# Substitutions in a minibinder against a Cytophagales nuclease

The target is a nuclease from Cytophagales, possibly a single domain of it.

Target sequence: MPMVPETSLPEMIVPLLENLLYPSESDEPIYFLCISSEGQREINVQEFAELLGLKATDTIVEELPERFWSPVTTERDWYEEEEKQRTARFVELKRILEENLEGIRYFEVGEVEVGLYLIGQSEGSITGLKTMAVRT

Starting minibinder: PLEVKLVGEPPPELREQVERIAERYAREAGVEVRFSVEPFPESNNIYLVVEGERRTVLQLLDGMSPEEVERVAERALRLAQ

Every structure and binding effect described here is computed, and none has been measured.

## 1. Ala29→Ser

How should the Ala29→Ser mutant rank against the template, our best design so far and for now the starting one? Below it, in predicted binding. Ala29, in the binder's first helix, has no steady target contact, yet the mutant cannot be placed confidently. Contacts do not explain this; serine, which suits helices less well, may unsettle the fold.

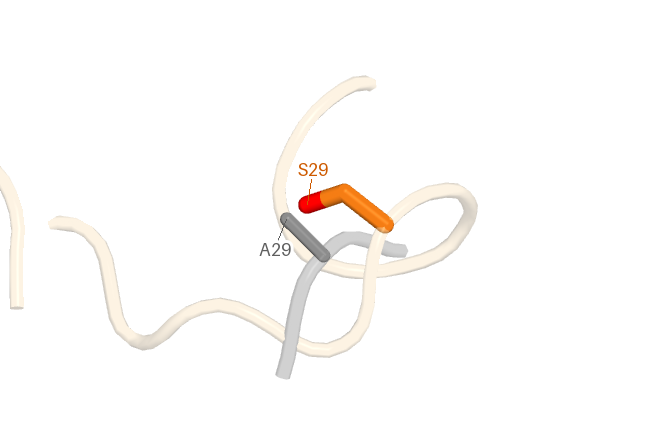
Ala29→Ser, with old side chains gray, new ones orange and target residues blue, though none is near enough to appear here. Here and below, any dashes link polar atoms that lie close in one sampled model; the discussion ignores those that don't recur across predictions.

## 2. Arg55→Pro and Leu61→Val

Does a mutant with both Arg55→Pro and Leu61→Val gain or lose affinity? It is predicted to lose a great deal, and has no reliable pose. In the template's loops, Arg55 touches the target's Val45 and holds its Glu62 by a salt bridge and backbone hydrogen bonding, while Leu61 rests on the target's Ala56. Proline lacks both the charge and a backbone NH, and valine has a shorter reach, so either could be responsible.

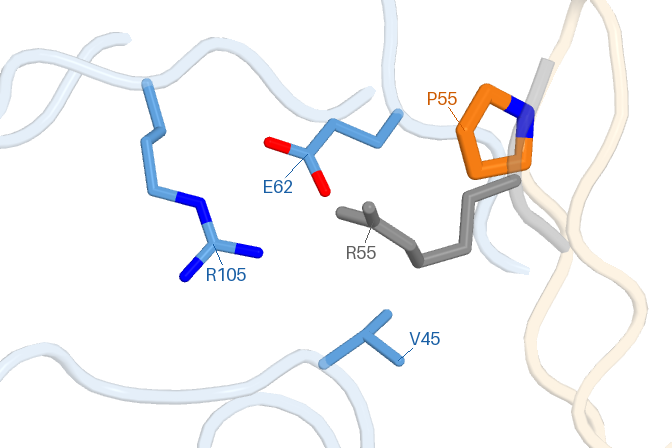
Arg55→Pro, overlaid on the template's pose, with the target's Val45, Glu62 and Arg105.

## 3. Val57→Asn

Does Val57→Asn give better affinity than the template has? No, computed affinity is poorer, and the pose becomes uncertain. Val57, in the binder's fourth strand, lies against the target's Val45 and Ile60 and pairs with the backbone of Ile60. Polar asparagine probably suits neither the strand nor these greasy neighbours.

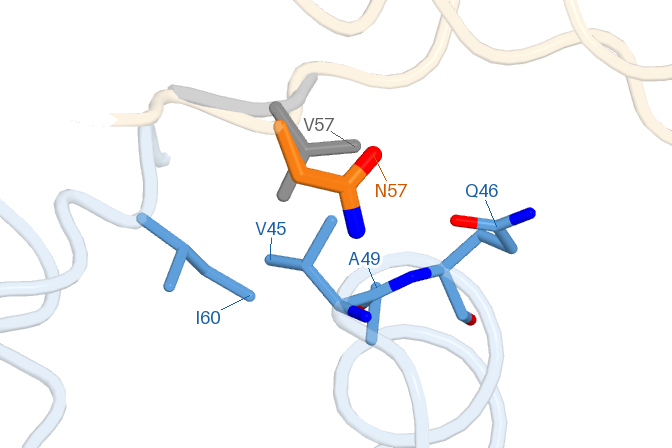
Val57→Asn, overlaid on the template's pose, with the target's Val45, Gln46, Ala49 and Ile60.

## 4. Val49→Ala

Will the target be bound less tightly after Val49→Ala? Yes, far less tightly in the prediction, with no dependable pose. Val49 reaches from the binder's third strand to the target's Val45. Trimming it to a methyl group may leave a hollow there, or weaken the binder's own sheet.

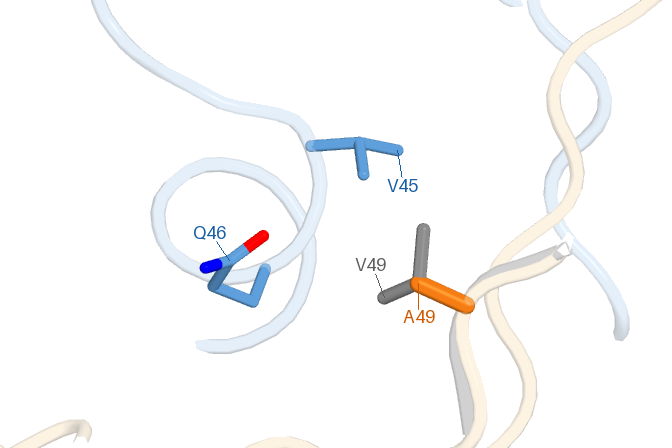
Val49→Ala, overlaid on the template's pose, with the target's Val45 and Gln46.

## 5. Pro1→Met and Leu60→Pro

Do Pro1→Met and Leu60→Pro together compromise recognition? No, predicted recognition improves greatly, and this mutant becomes the template. Binder position 1 makes no steady contact before or after. Leu60, in the fourth strand, had none either, but Pro60 nestles against the target's Ala56 and Asp58.

The pose also shifts. The binder's Arg54 leaves the target's Val61 and Glu63, and its Arg55 leaves the target's Val45 and forms a salt bridge with Glu63. The binder's Thr56 now pairs with the backbone of the target's Glu62, as though the strand had slid along by one residue. Proline is the likelier cause, but neither substitution is tested alone.

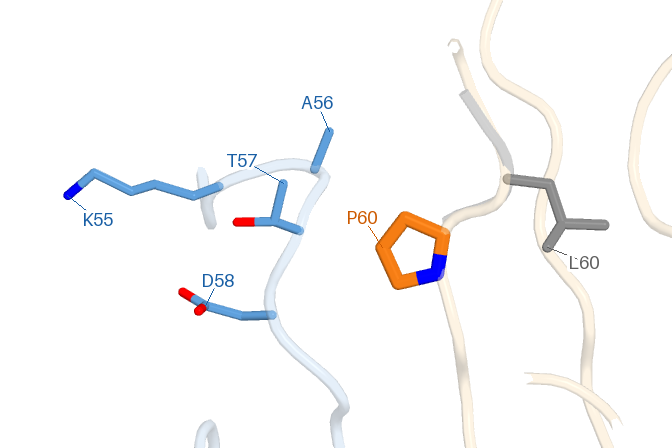
Leu60→Pro, with the old binder overlaid on the new pose, beside the target's Lys55, Ala56, Thr57 and Asp58.

## 6. Glu42→Gly

Where does Glu42→Gly rank? About level with the template in predicted binding, so it is not kept. Glu42, in a binder loop, lies near the like charge of the target's Glu47; glycine makes no steady contact. Perhaps the repulsion is minor, or added flexibility offsets its removal.

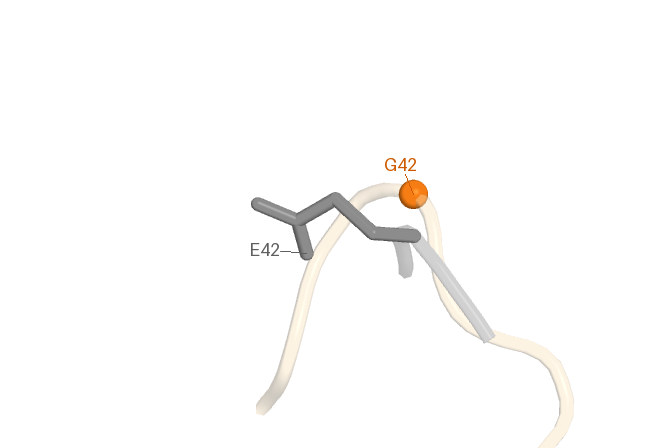
Glu42→Gly, with no target residue near enough to draw.

## 7. Thr56→Gln

Is affinity gained or lost with Thr56→Gln? It is lost, by the computation. Gln56 keeps threonine's backbone pairing with the target's Glu62, adds a side-chain hydrogen bond to it and touches the target's Val45. Extra contacts do not account for a loss; possibly β-branched threonine holds the fourth strand in shape better.

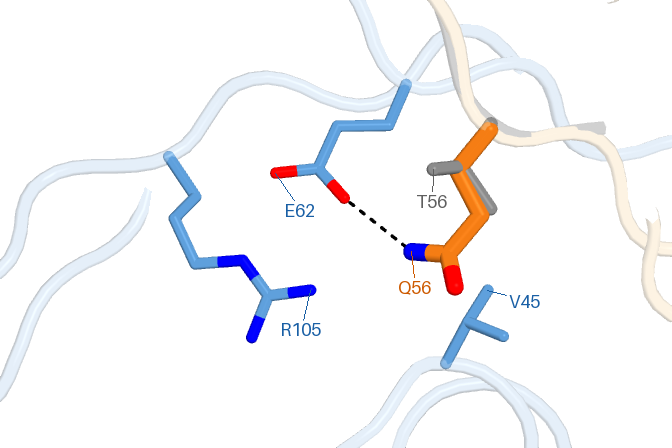
Thr56→Gln with the target's Val45, Glu62 and Arg105.

## 8. Glu51→Lys

Does Glu51→Lys improve on the template's affinity? Yes, predicted affinity is better, and this mutant is our new template. Neither side chain at this third-strand position touches the target steadily, so direct contacts offer no explanation. The target is rich in acidic residues, however, and reversing a negative charge may help from a distance.

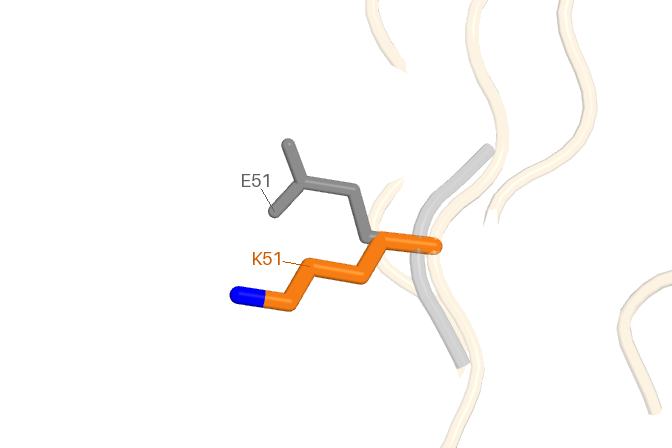
Glu51→Lys, with no target residue within drawing range.

## 9. Tyr47→Asp

Will Tyr47→Asp loosen the hold on the target? Yes, the modelled hold is much looser. Tyr47, in the third strand, covers Gln46, Ala49 and Glu50 of a target helix and hydrogen-bonds to Glu50. Aspartate keeps none of this. The binder's Ser43 also loses its packing on that glutamate, Asn45 its hydrogen bond to it, and Leu58 its contact with the target's Ala49. A short acid probably leaves the helix uncovered while repelling Glu50.

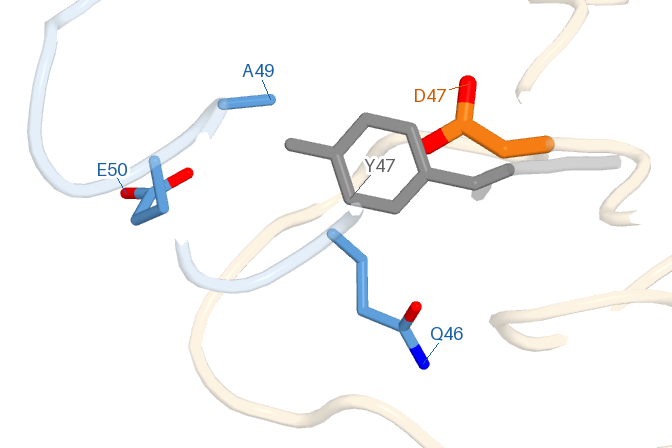
Tyr47→Asp with the target's Gln46, Ala49 and Glu50.

## 10. Leu58→Val

Does Leu58→Val compromise recognition? Yes, severely, according to the prediction. From the fourth strand, Leu58 reaches the target's Val45, Gln46, Ala49 and Ile60. Valine retains the backbone pairing with Ile60 but packs only against Val45. The binder's Val49 and Pro60 also lose contact with the target's Val45 and Asp58, respectively, although its Gln59 gains a hydrogen bond to the backbone of the target's Ala56. Valine seems too short to fill the space between the target's helix and strand.

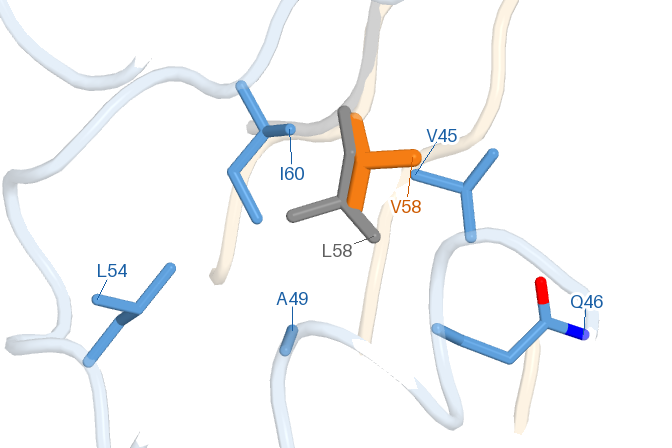
Leu58→Val with the target's Val45, Gln46, Ala49, Leu54 and Ile60.

## 11. Tyr47→Phe

How should Tyr47→Phe rank against the template? Below it, in computed binding. The ring still covers the target's Gln46 and Ala49, but both the hydrogen bond and the packing with Glu50 disappear. The loss is milder than with aspartate, suggesting that ring and hydroxyl each contribute.

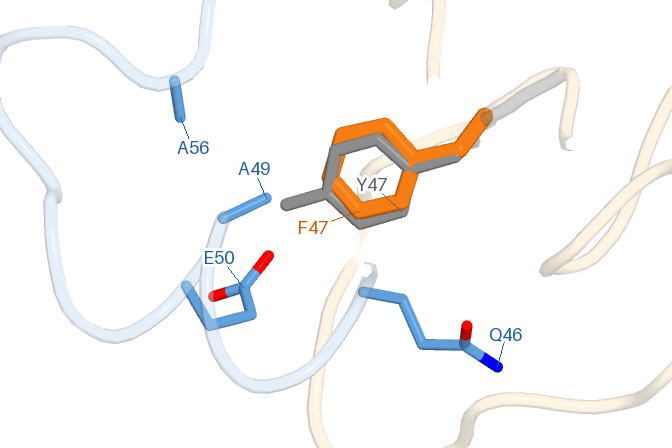
Tyr47→Phe with the target's Gln46, Ala49, Glu50 and Ala56.

## 12. Pro60→Glu

Does the Pro60→Glu mutant gain or lose affinity? Neither; predicted affinity is about unchanged, and proline stays. Glutamate gives up the contact with the target's Asp58 but still leans on its Ala56, and both Glu60 and the binder's Gln59 form hydrogen bonds to that alanine's backbone. These may compensate, and the proline ring appears dispensable in this template.

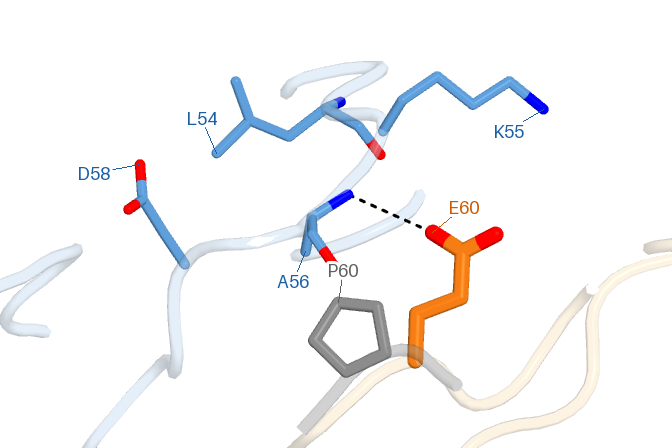
Pro60→Glu with the target's Leu54, Lys55, Ala56 and Asp58.

## 13. Val7→Leu

Does Val7→Leu bring better affinity? No, about equal affinity is predicted, and the template stands. Either side chain reaches from the first strand to the target's Gln46. With leucine, the binder's Glu38 loses its hydrogen bond to Gln46, Tyr47 its packing there, and Val49 its contact with the target's Val45. The larger side chain may make up for these, or they may matter little, in which case Val49→Ala could have acted through the fold.

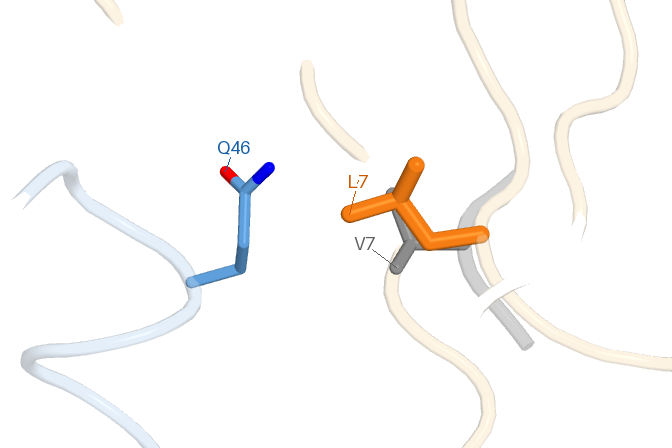
Val7→Leu with the target's Gln46.

## 14. Asp62→Glu

Is the target bound less tightly after Asp62→Glu? No, about as tightly in the model, and the substitution is set aside. Both acids only graze the target's Ala56 from a binder loop, so an extra methylene presumably has little to act on.

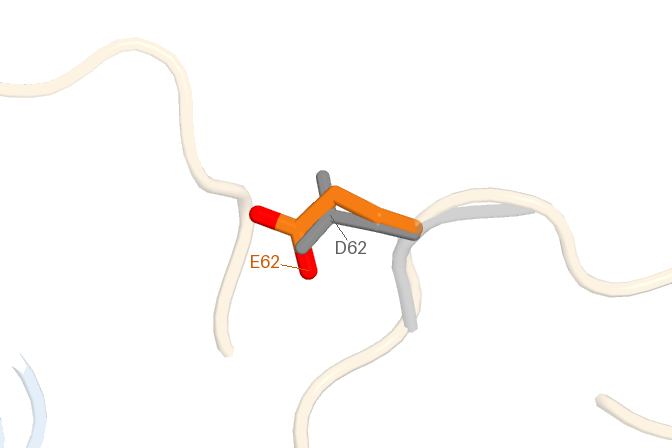
Asp62→Glu, with no target residue close enough to show.

## 15. Glu38→Gln

Does Glu38→Gln compromise recognition? No, predicted recognition is essentially unaffected, and the template remains. Glu38, in the second strand, hydrogen-bonds to the target's Gln46, whereas glutamine merely brushes it. That bond seems to be worth little, perhaps because water can replace it.

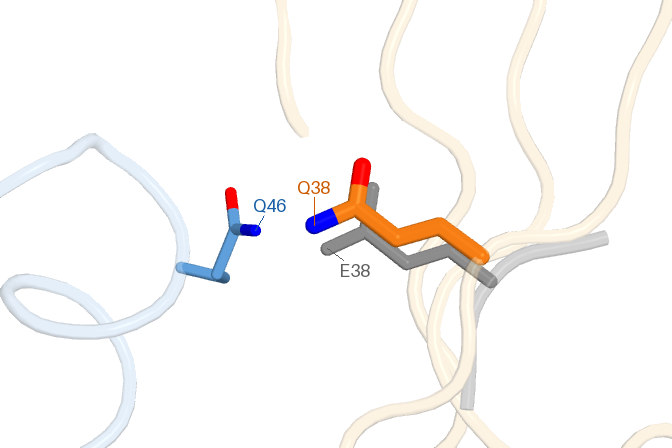
Glu38→Gln with the target's Gln46.

## 16. Phe40→Ser and Gln59→Glu

How does a mutant with Phe40→Ser and Gln59→Glu rank? Far below the template in predicted binding. Phe40, in a binder loop, spreads over the target's Gln46, Glu47 and Glu50; serine offers only a hydrogen bond to Gln46. In the fourth strand, Glu59 keeps glutamine's hydrogen bond to the target's Thr59 and adds packing there. The binder's Glu38 loses its bond to the target's Gln46, while Ser43 and Val49 stop packing against the target's Glu50 and Val45, respectively. Losing the ring is a plausible cause, but so is adding an acid near an acidic target, and this mutant cannot separate them.

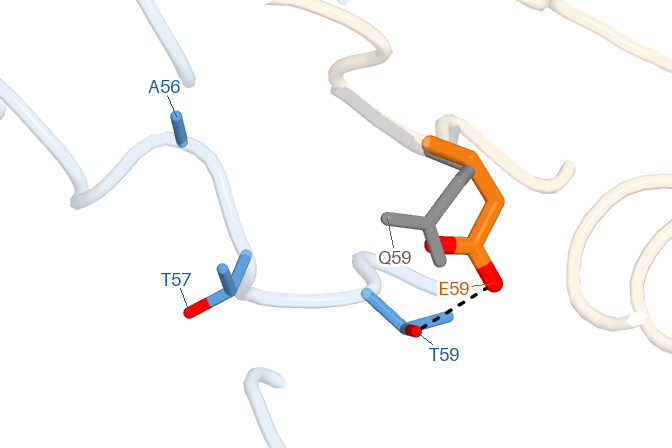
Gln59→Glu with the target's Ala56, Thr57 and Thr59.

## What this target wants from a binder

The best design carries Pro1→Met, Glu51→Lys and Leu60→Pro. It is predicted to bind far better than the starting design, with a confidently modelled interface.

Final minibinder: MLEVKLVGEPPPELREQVERIAERYAREAGVEVRFSVEPFPESNNIYLVVKGERRTVLQPLDGMSPEEVERVAERALRLAQ

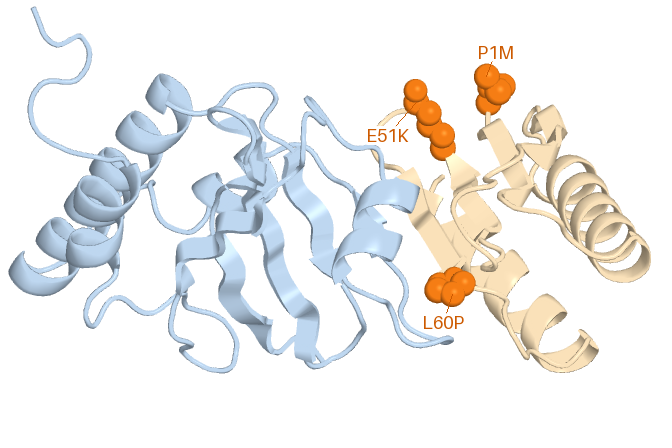
The final complex, with the target pale blue, the binder pale orange and side chains that differ from the start as orange spheres.

The predictions favor a binder strand that pairs with the target's backbone, with Thr56 opposite the target's Glu62 and Leu58 opposite its Ile60. Binder position 58 needs leucine's hydrophobic reach toward the target's Val45 and Ala49, and position 49 does better with valine than alanine. Proline and glutamate serve about equally at position 60.

Over the target's helix, they favor tyrosine at binder position 47, with a ring to cover the surface and a hydroxyl for the target's Glu50, which the binder's Ser43 and Asn45 also hydrogen-bond. The large ring of Phe40 is probably worth keeping, though it is never changed alone.

Positive charge appears to suit this target. Lysine is favored over glutamate at binder position 51, and the binder's Arg55 and Arg75 form salt bridges with the target's Glu63 and Glu111. Binder positions 7, 38, 42 and 62 tolerate the substitutions tried.

The predictions argue against shrinking the central hydrophobic side chains, placing an acid beside the target's Glu50 at position 47, or replacing Thr56 with glutamine for the sake of extra contacts. In the starting design they also disfavor serine at position 29 and asparagine at position 57.